Single substitutions in a minibinder against a bacterial RNase H type-1 domain-containing protein

The target is a bacterial RNase H type-1 domain-containing protein.

Target sequence: MTPSKKSKAVIFIDGASRGNPGPSSAGVVIQDTNGKILKTLSKRIGKTTNNIAEYFGLIFALQEALKMKLTEVEIFTDSELLAKQYGGEYKVKDDLLKLLFPLIINLSEGFRKVTVSHVPRERNKLADEAANKALDEGFFL

Starting binder sequence: MTREEKKEALVEQIVEKYEFETEHEIRIAEKNADASLDGLEIVKGDEEKYEEFARIFKEFWYD

A model of the two together, with the target as the first chain:
Amino acid sequence: MTPSKKSKAVIFIDGASRGNPGPSSAGVVIQDTNGKILKTLSKRIGKTTNNIAEYFGLIFALQEALKMKLTEVEIFTDSELLAKQYGGEYKVKDDLLKLLFPLIINLSEGFRKVTVSHVPRERNKLADEAANKALDEGFFL
Amino acid sequence: MTREEKKEALVEQIVEKYEFETEHEIRIAEKNADASLDGLEIVKGDEEKYEEFARIFKEFWYD
Repeated sequence: MTPSKKSKAVIFIDGASRGNPGPSSAGVVIQDTNGKILKTLSKRIGKTTNNIAEYFGLIFALQEALKMKLTEVEIFTDSELLAKQYGGEYKVKDDLLKLLFPLIINLSEGFRKVTVSHVPRERNKLADEAANKALDEGFFL
Repeated sequence: MTREEKKEALVEQIVEKYEFETEHEIRIAEKNADASLDGLEIVKGDEEKYEEFARIFKEFWYD
């Protein structure tokens, strides 16, 4: 990597769950700084809770961004809880979320800059659609 | 397998799956392998949490 190389992306993430707990998935949409979609990911994650699915959305996004050699990521979620826990405003109290949180923090160290911000659901539709498509495809098959 | 053997296997899986190349990226894989093994140890006394965490982690890191 050279000092002049800078690769930035804007990423939308969402977790979906059919029941809480229930069949769950995560959706990730990675865009360049002009809004062009570079990659869309979705993955079923089995029976779990909505909050765990949201955390996996962030984990999948950070891992894929590292694979893409991005150095700066601006991440948007419709989970206020996730955004505030990442930013340090809320403590992570749930036992399973506590186990996932270090994974997120360690992955974040691979970037020059990571931000995680809350957006309204209507501004997160592509990630929501990706997560729900993964769940819908499992039910048809 | 010893803990050190499990960690080496997880690191190799993470590095291969996400095409990590730099020393810094490999260090991240090592930290997350440790965090994963620590997490499994913490929940091993709670079968429901252990099964959930191990299942998610197996799909996540091994697959």

Every structure described here is predicted, and every binding outcome is computed rather than measured.

In the first trial, I28M in the binder's second helix renders the design far less sticky toward the target in the prediction. I28 rests against target L107, whereas methionine lies against target E109 and G110. Binder H24 also stops packing against target E109, and binder F53 gains a contact with target L96. The longer, unbranched side chain may fit this site poorly, although the contacts alone do not explain the size of the loss. The starting design remains the parent, the best design so far, on which the next substitution is made.

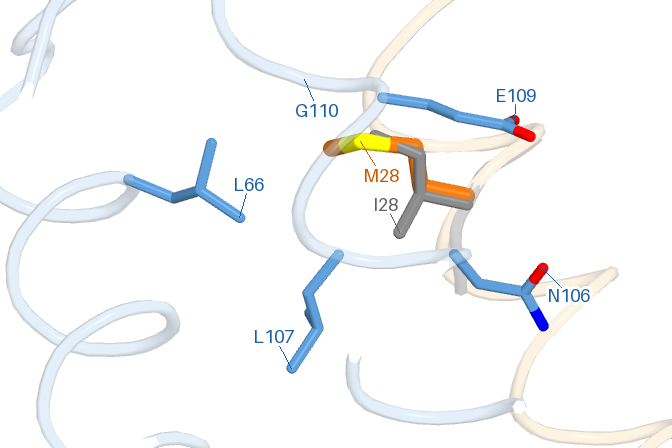
Binder substitution I28M is shown with the old side chain in gray, the new one in orange, and target L66, N106, L107, E109 and G110 in blue. In every panel, a dashed line is a polar contact in that particular model; some don't hold up in repeat predictions, and the text doesn't count them.

K31H, one turn along the same helix, is predicted to give a much worse binder. K31 lies against target N106 and forms a salt bridge with target E109. Histidine cannot be placed reliably, so its contacts are unknown. Being shorter and mostly uncharged, it is plausibly a poor replacement for lysine beside an acidic residue. K31 is kept.

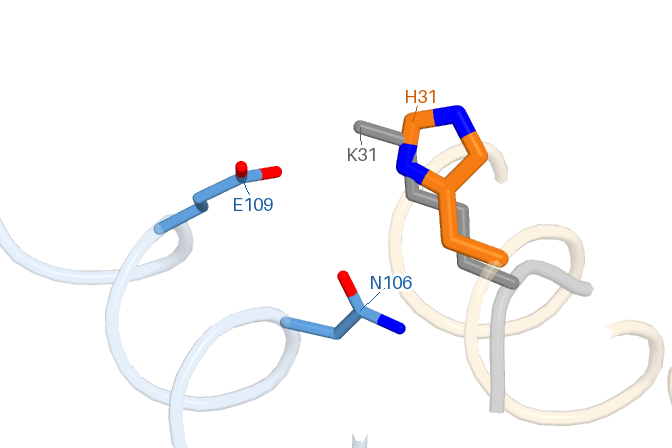
Binder K31H is shown with target N106 and E109.

E19G, in the loop after the binder's first helix, is expected to weaken the complex with the target. E19 packs against target K67 and makes a backbone hydrogen bond to target K69. Glycine preserves the hydrogen bond but has no side chain to pack. That loss, perhaps together with a more flexible loop, is the likely cost, and the parent is unchanged.

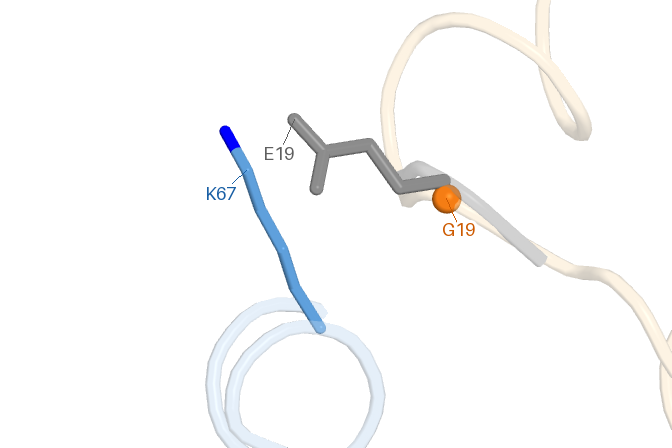
Binder E19G is shown with target K67.

For F53L, in the binder's third helix, the predicted result is an improvement. Phenylalanine touches target L99 and L100, while leucine touches only L99. The contacts do not explain the gain, although a smaller aliphatic side chain may settle more easily than a rigid ring against this leucine-rich target helix. F53L is carried forward in the new parent.

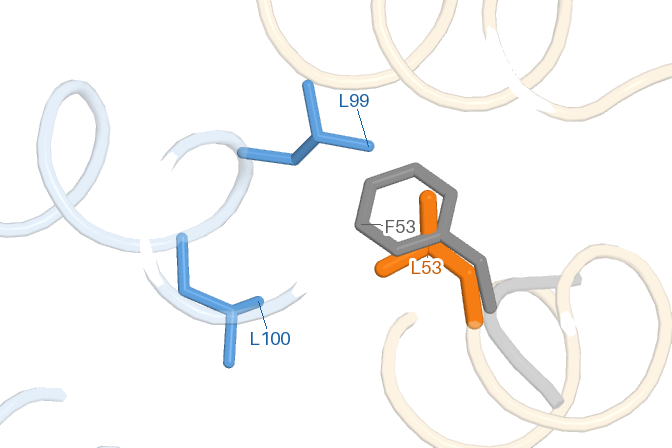
Binder F53L is shown with target L99 and L100.

Should N32L be made in the second helix, recognition of the target is predicted to deteriorate. N32 packs against target L103 and N106 and hydrogen bonds to both, reaching L103 through its backbone. Leucine keeps the packing and adds target L107, but can form neither bond. Binder I28 loses its contact with target L107, binder H24 its packing against target E109, and binder E19 its backbone bond to target K69. New contacts from binder Y50 and L53 to target L96 apparently do not compensate, which suggests that the polar amide is worth more here than added hydrophobic surface. N32 is kept.

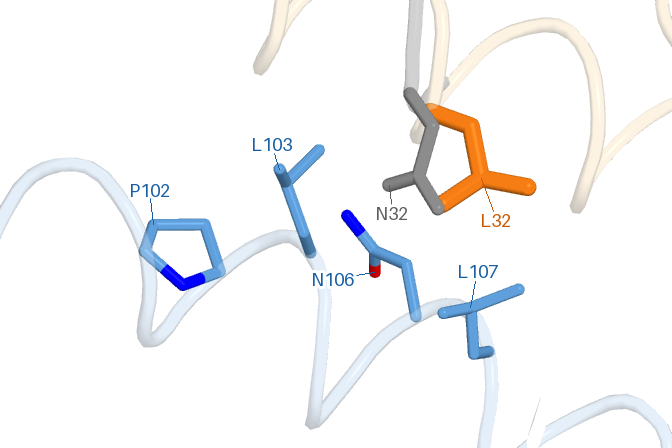
Binder N32L is shown with target P102, L103, N106 and L107.

I28L renders the modelled binder about as sticky toward the target as the parent. Position 28 exchanges its contact with target L107 for one with target E109, binder H24 stops packing against E109, and binder W61 reaches target L103. Leucine thus loses the same contacts as methionine without the penalty. The distinction may lie in shape, with compact, branched side chains fitting better than one that extends to target G110. The parent retains I28.

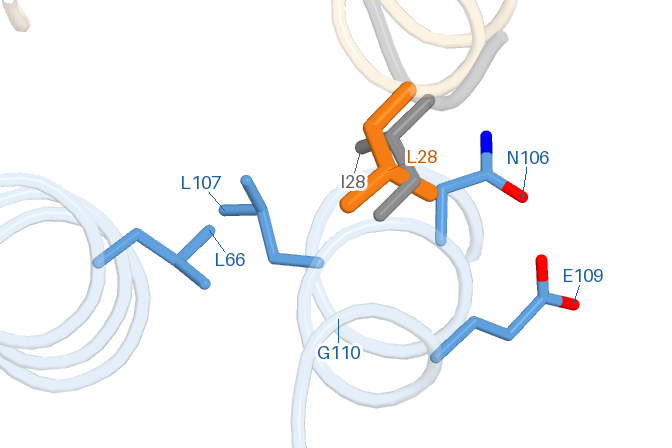
Binder I28L is shown with target L66, N106, L107, E109 and G110.

E19G, now made on the parent carrying F53L, is predicted to give a much worse binder. As before, the backbone bond to target K69 survives and the packing against target K67 disappears. Target L96 also loses its contact with binder K49 and gains one with binder L53. Unfavorable results on two parents support the inference that this loop benefits from a side chain at position 19, and E19 stays.

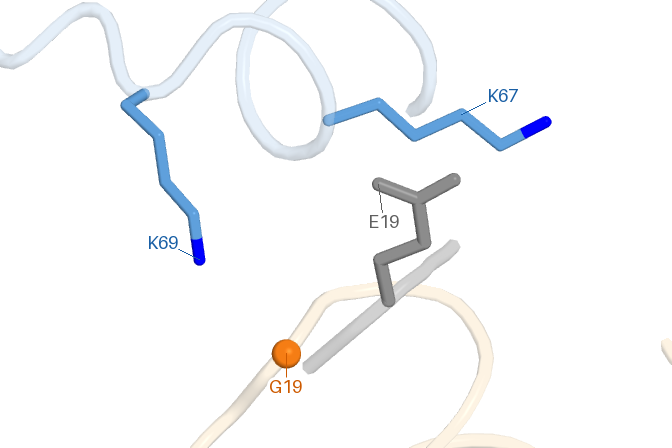
Binder E19G is shown with target K67 and K69.

N32W is expected to weaken the complex greatly. Tryptophan has no dependable placement in the model, so no new contacts can be assigned. Its large ring probably cannot occupy the space beside target L103 and N106 while reproducing the hydrogen bonds of asparagine. As with leucine, the result points to a preference for a small polar side chain, and the substitution is dropped.

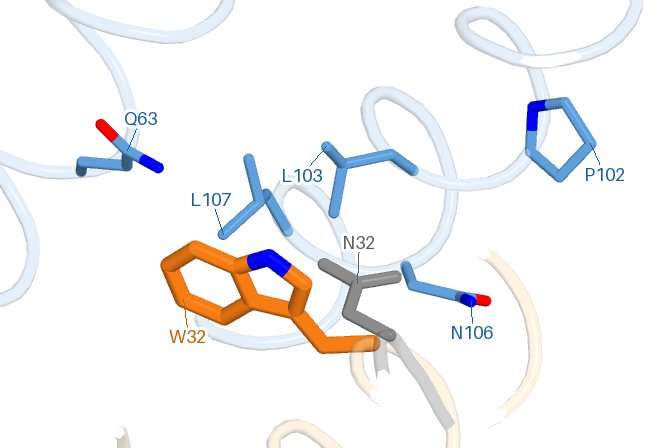
Binder N32W is shown with target Q63, P102, L103, N106 and L107.

For K31L, the computed outcome is a large setback. Leucine maintains the packing against target N106 but cannot form the salt bridge with target E109, and binder K49 loses its contact with target L96. Nonpolar contact with N106 therefore seems insufficient to replace a long, positively charged side chain. The parent stands.

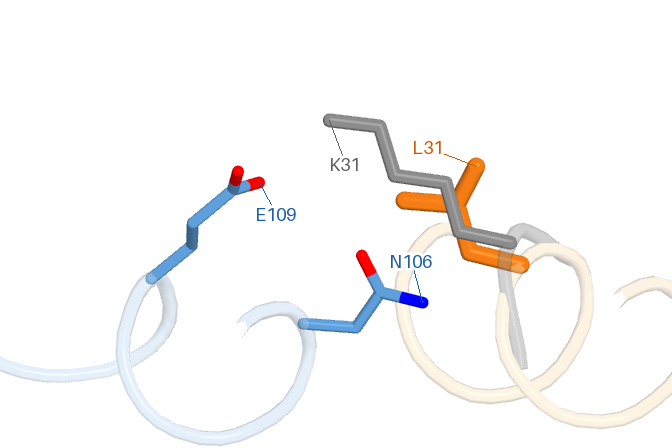
Binder K31L is shown with target N106 and E109.

Should K31G be made, predicted recognition of the target deteriorates sharply. Glycine only grazes target N106 and offers no charge to target E109. The neighboring binder N32 also loses its hydrogen bond to the backbone of target L103 and its packing against N106, and binder H24 no longer packs against E109, although binder A35 gains a contact with L103. Glycine may both remove a useful side chain and loosen the helix that positions its neighbors. It is not carried forward.

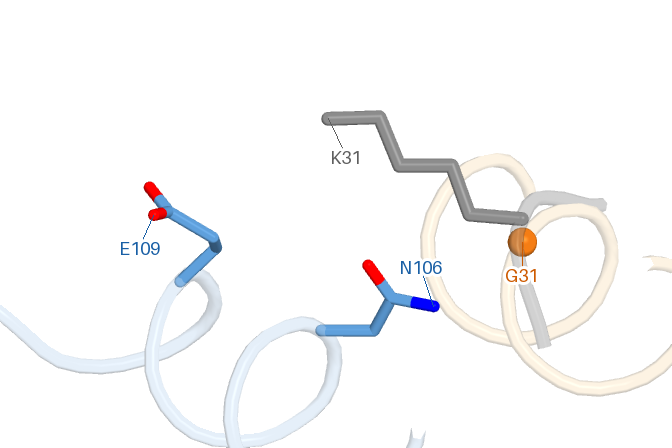
Binder K31G is shown with target N106 and E109.

D63E, at the binder's C-terminus, leaves the predicted stickiness about the same. Aspartate makes only marginal contact with target K43, while the glutamate variant forms a backbone hydrogen bond with it. A bond at a chain end, which is likely to be mobile and exposed to water, may add little. The parent keeps D63.

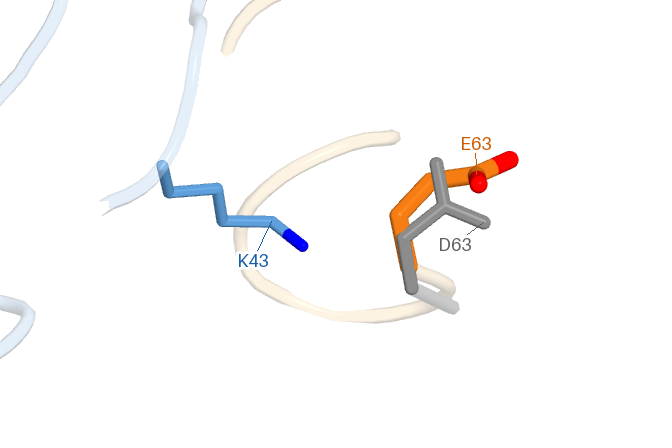
Binder D63E is shown with target K43.

K49L, in the third helix, gives what is modelled as a worse binder. K49 forms a salt bridge with target D95 and lies against target L96. Leucine retains only the contact with L96. No other contacts change, so the missing charge pair is the most likely cause, and K49 is kept.

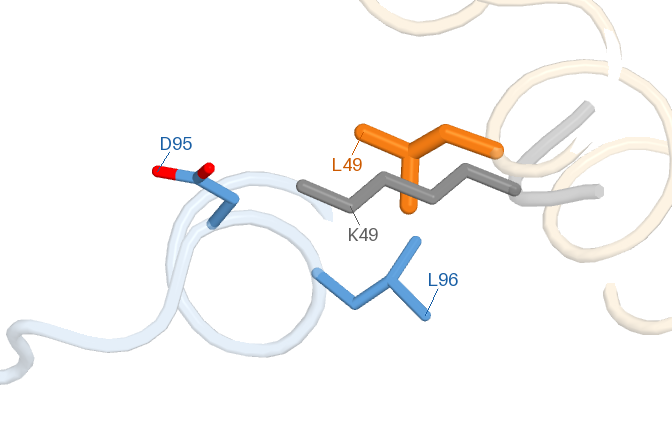
Binder K49L is shown with target D95 and L96.

E52H, one turn farther along, is expected to weaken the complex. E52 hydrogen bonds to target T48 and packs against target T48 and L96, whereas histidine lies against target K47 and T48 without the bond. Binder I42, K49 and F57 lose their packing against target L99, L96 and L103, respectively, while binder Y50 and L53 gain contacts with L96. The cost may come from this wider rearrangement as much as from any single interaction. E52 stays in the parent.

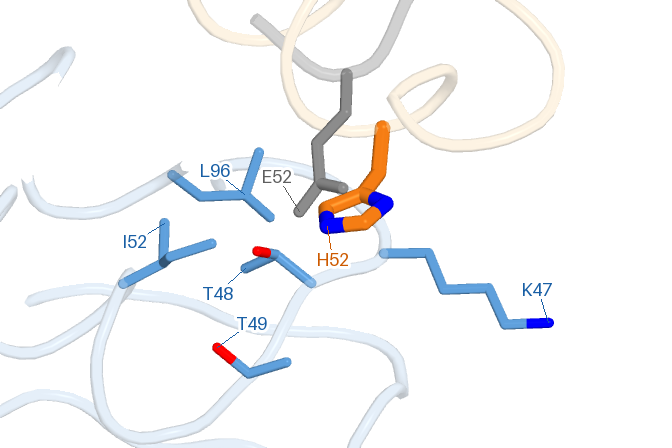
Binder E52H is shown with target K47, T48, T49, I52 and L96.

For G39S, in the second helix, the prediction is a neutral change. Glycine scarcely reaches target L99, while serine packs against it, and binder R55 gains a contact with target G46. There appears to be room for a small side chain, but a polar hydroxyl may gain little from meeting a leucine. The parent retains G39.

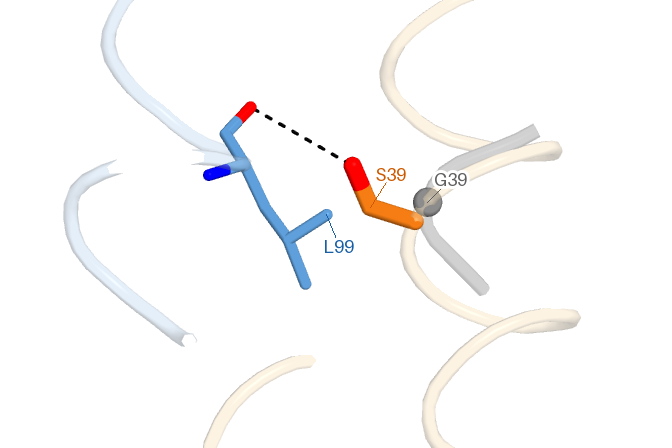
Binder G39S is shown with target L99.

Should K31R be made, recognition of the target is expected to continue essentially unaltered. Arginine packs against target N106 as lysine does, but the salt bridge with target E109 is absent. Loss of that bridge alone therefore cannot account for the large penalties of histidine, leucine and glycine. What the two tolerated residues share is length and positive charge, which may complement E109 even without direct pairing. K31 remains in place.

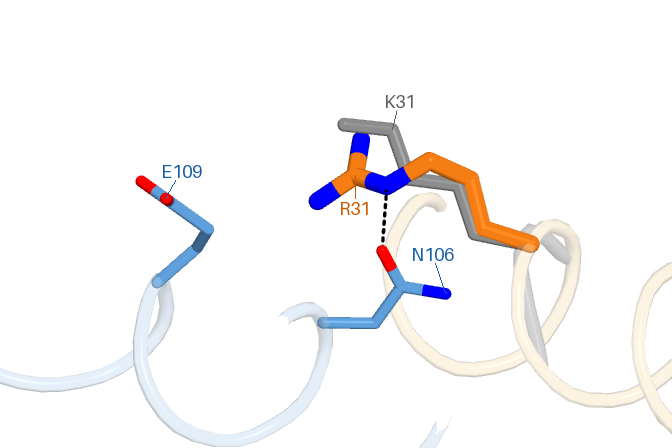
Binder K31R is shown with target N106 and E109.

F60I, near the end of the binder's third helix, renders the design stickier toward the target in the prediction. In the parent, the phenylalanine packs against target F56 and I59. Isoleucine keeps both contacts, and a backbone hydrogen bond to target Q63 appears. Binder I56 gains contacts with target I52 and L100, and binder L53 with target L96, while binder K49 loses its contact with L96 and binder E52 its hydrogen bond to target T48. The smaller side chain may let the helix seat more closely on the hydrophobic surface, outweighing those losses. The parent becomes F53L+F60I.

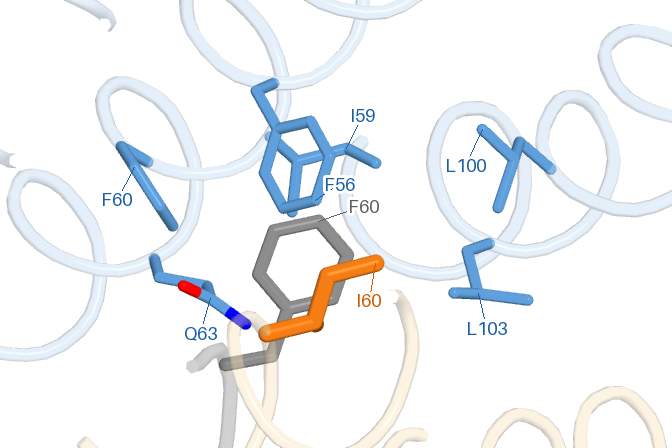
Binder F60I is shown with target F56, I59, F60, Q63, L100 and L103.

Y18L, at the end of the first helix, is predicted to give a better binder. Tyrosine packs against target Q63 and hydrogen bonds to it. Leucine gives up the bond but lies against both Q63 and target K67. Binder K17 is also no longer close to the like charge of target K43, while binder H24 stops packing against target E109. Contact with the aliphatic part of K67 and reduced repulsion may both contribute. Y18L is carried forward.

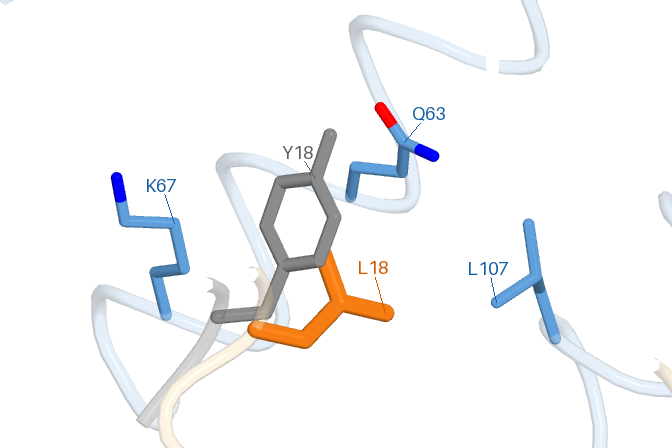
Binder Y18L is shown with target Q63, K67 and L107.

The best design in the series is Y18L+F53L+F60I. It is predicted to bind far better than the starting design, and its interface is modelled with confidence.

Final binder sequence: MTREEKKEALVEQIVEKLEFETEHEIRIAEKNADASLDGLEIVKGDEEKYEELARIFKEIWYD

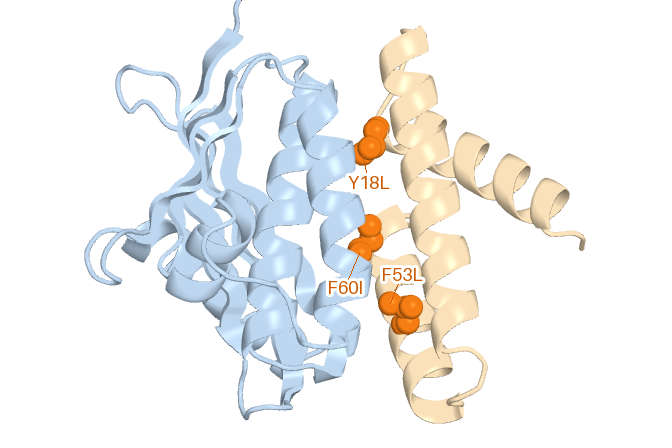
The final complex is shown with the target in pale blue, the binder in pale orange, and the side chains changed by Y18L+F53L+F60I as orange spheres.

Overall, the predictions favor a binder that lays a nonpolar helical face across target I52, F56, I59, L96, L99, L100 and L103. Binder L53, I56, F57, I60 and W61 form that face. At positions 53 and 60, and at position 18 beside target Q63 and K67, a medium-sized aliphatic side chain is preferred to the original aromatic one. Position 28, near target L107 and E109, accepts isoleucine or leucine.

Around this core, the predictions favor specific polar residues: asparagine at binder position 32 to hydrogen bond with target L103 and N106, lysine or arginine at 31 beside target N106 and E109, lysine at 49 opposite target D95, and glutamates at 19 and 52 against target K67 and L96, respectively. Binder H24, E25, R55 and E59 add polar contacts whose importance is untested. The changes to avoid are glycine at 19, methionine at 28, short or uncharged side chains at 31, bulky hydrophobic ones at 32, leucine at 49 and histidine at 52. The extra contacts from serine at 39 or glutamate at 63 bring no predicted benefit.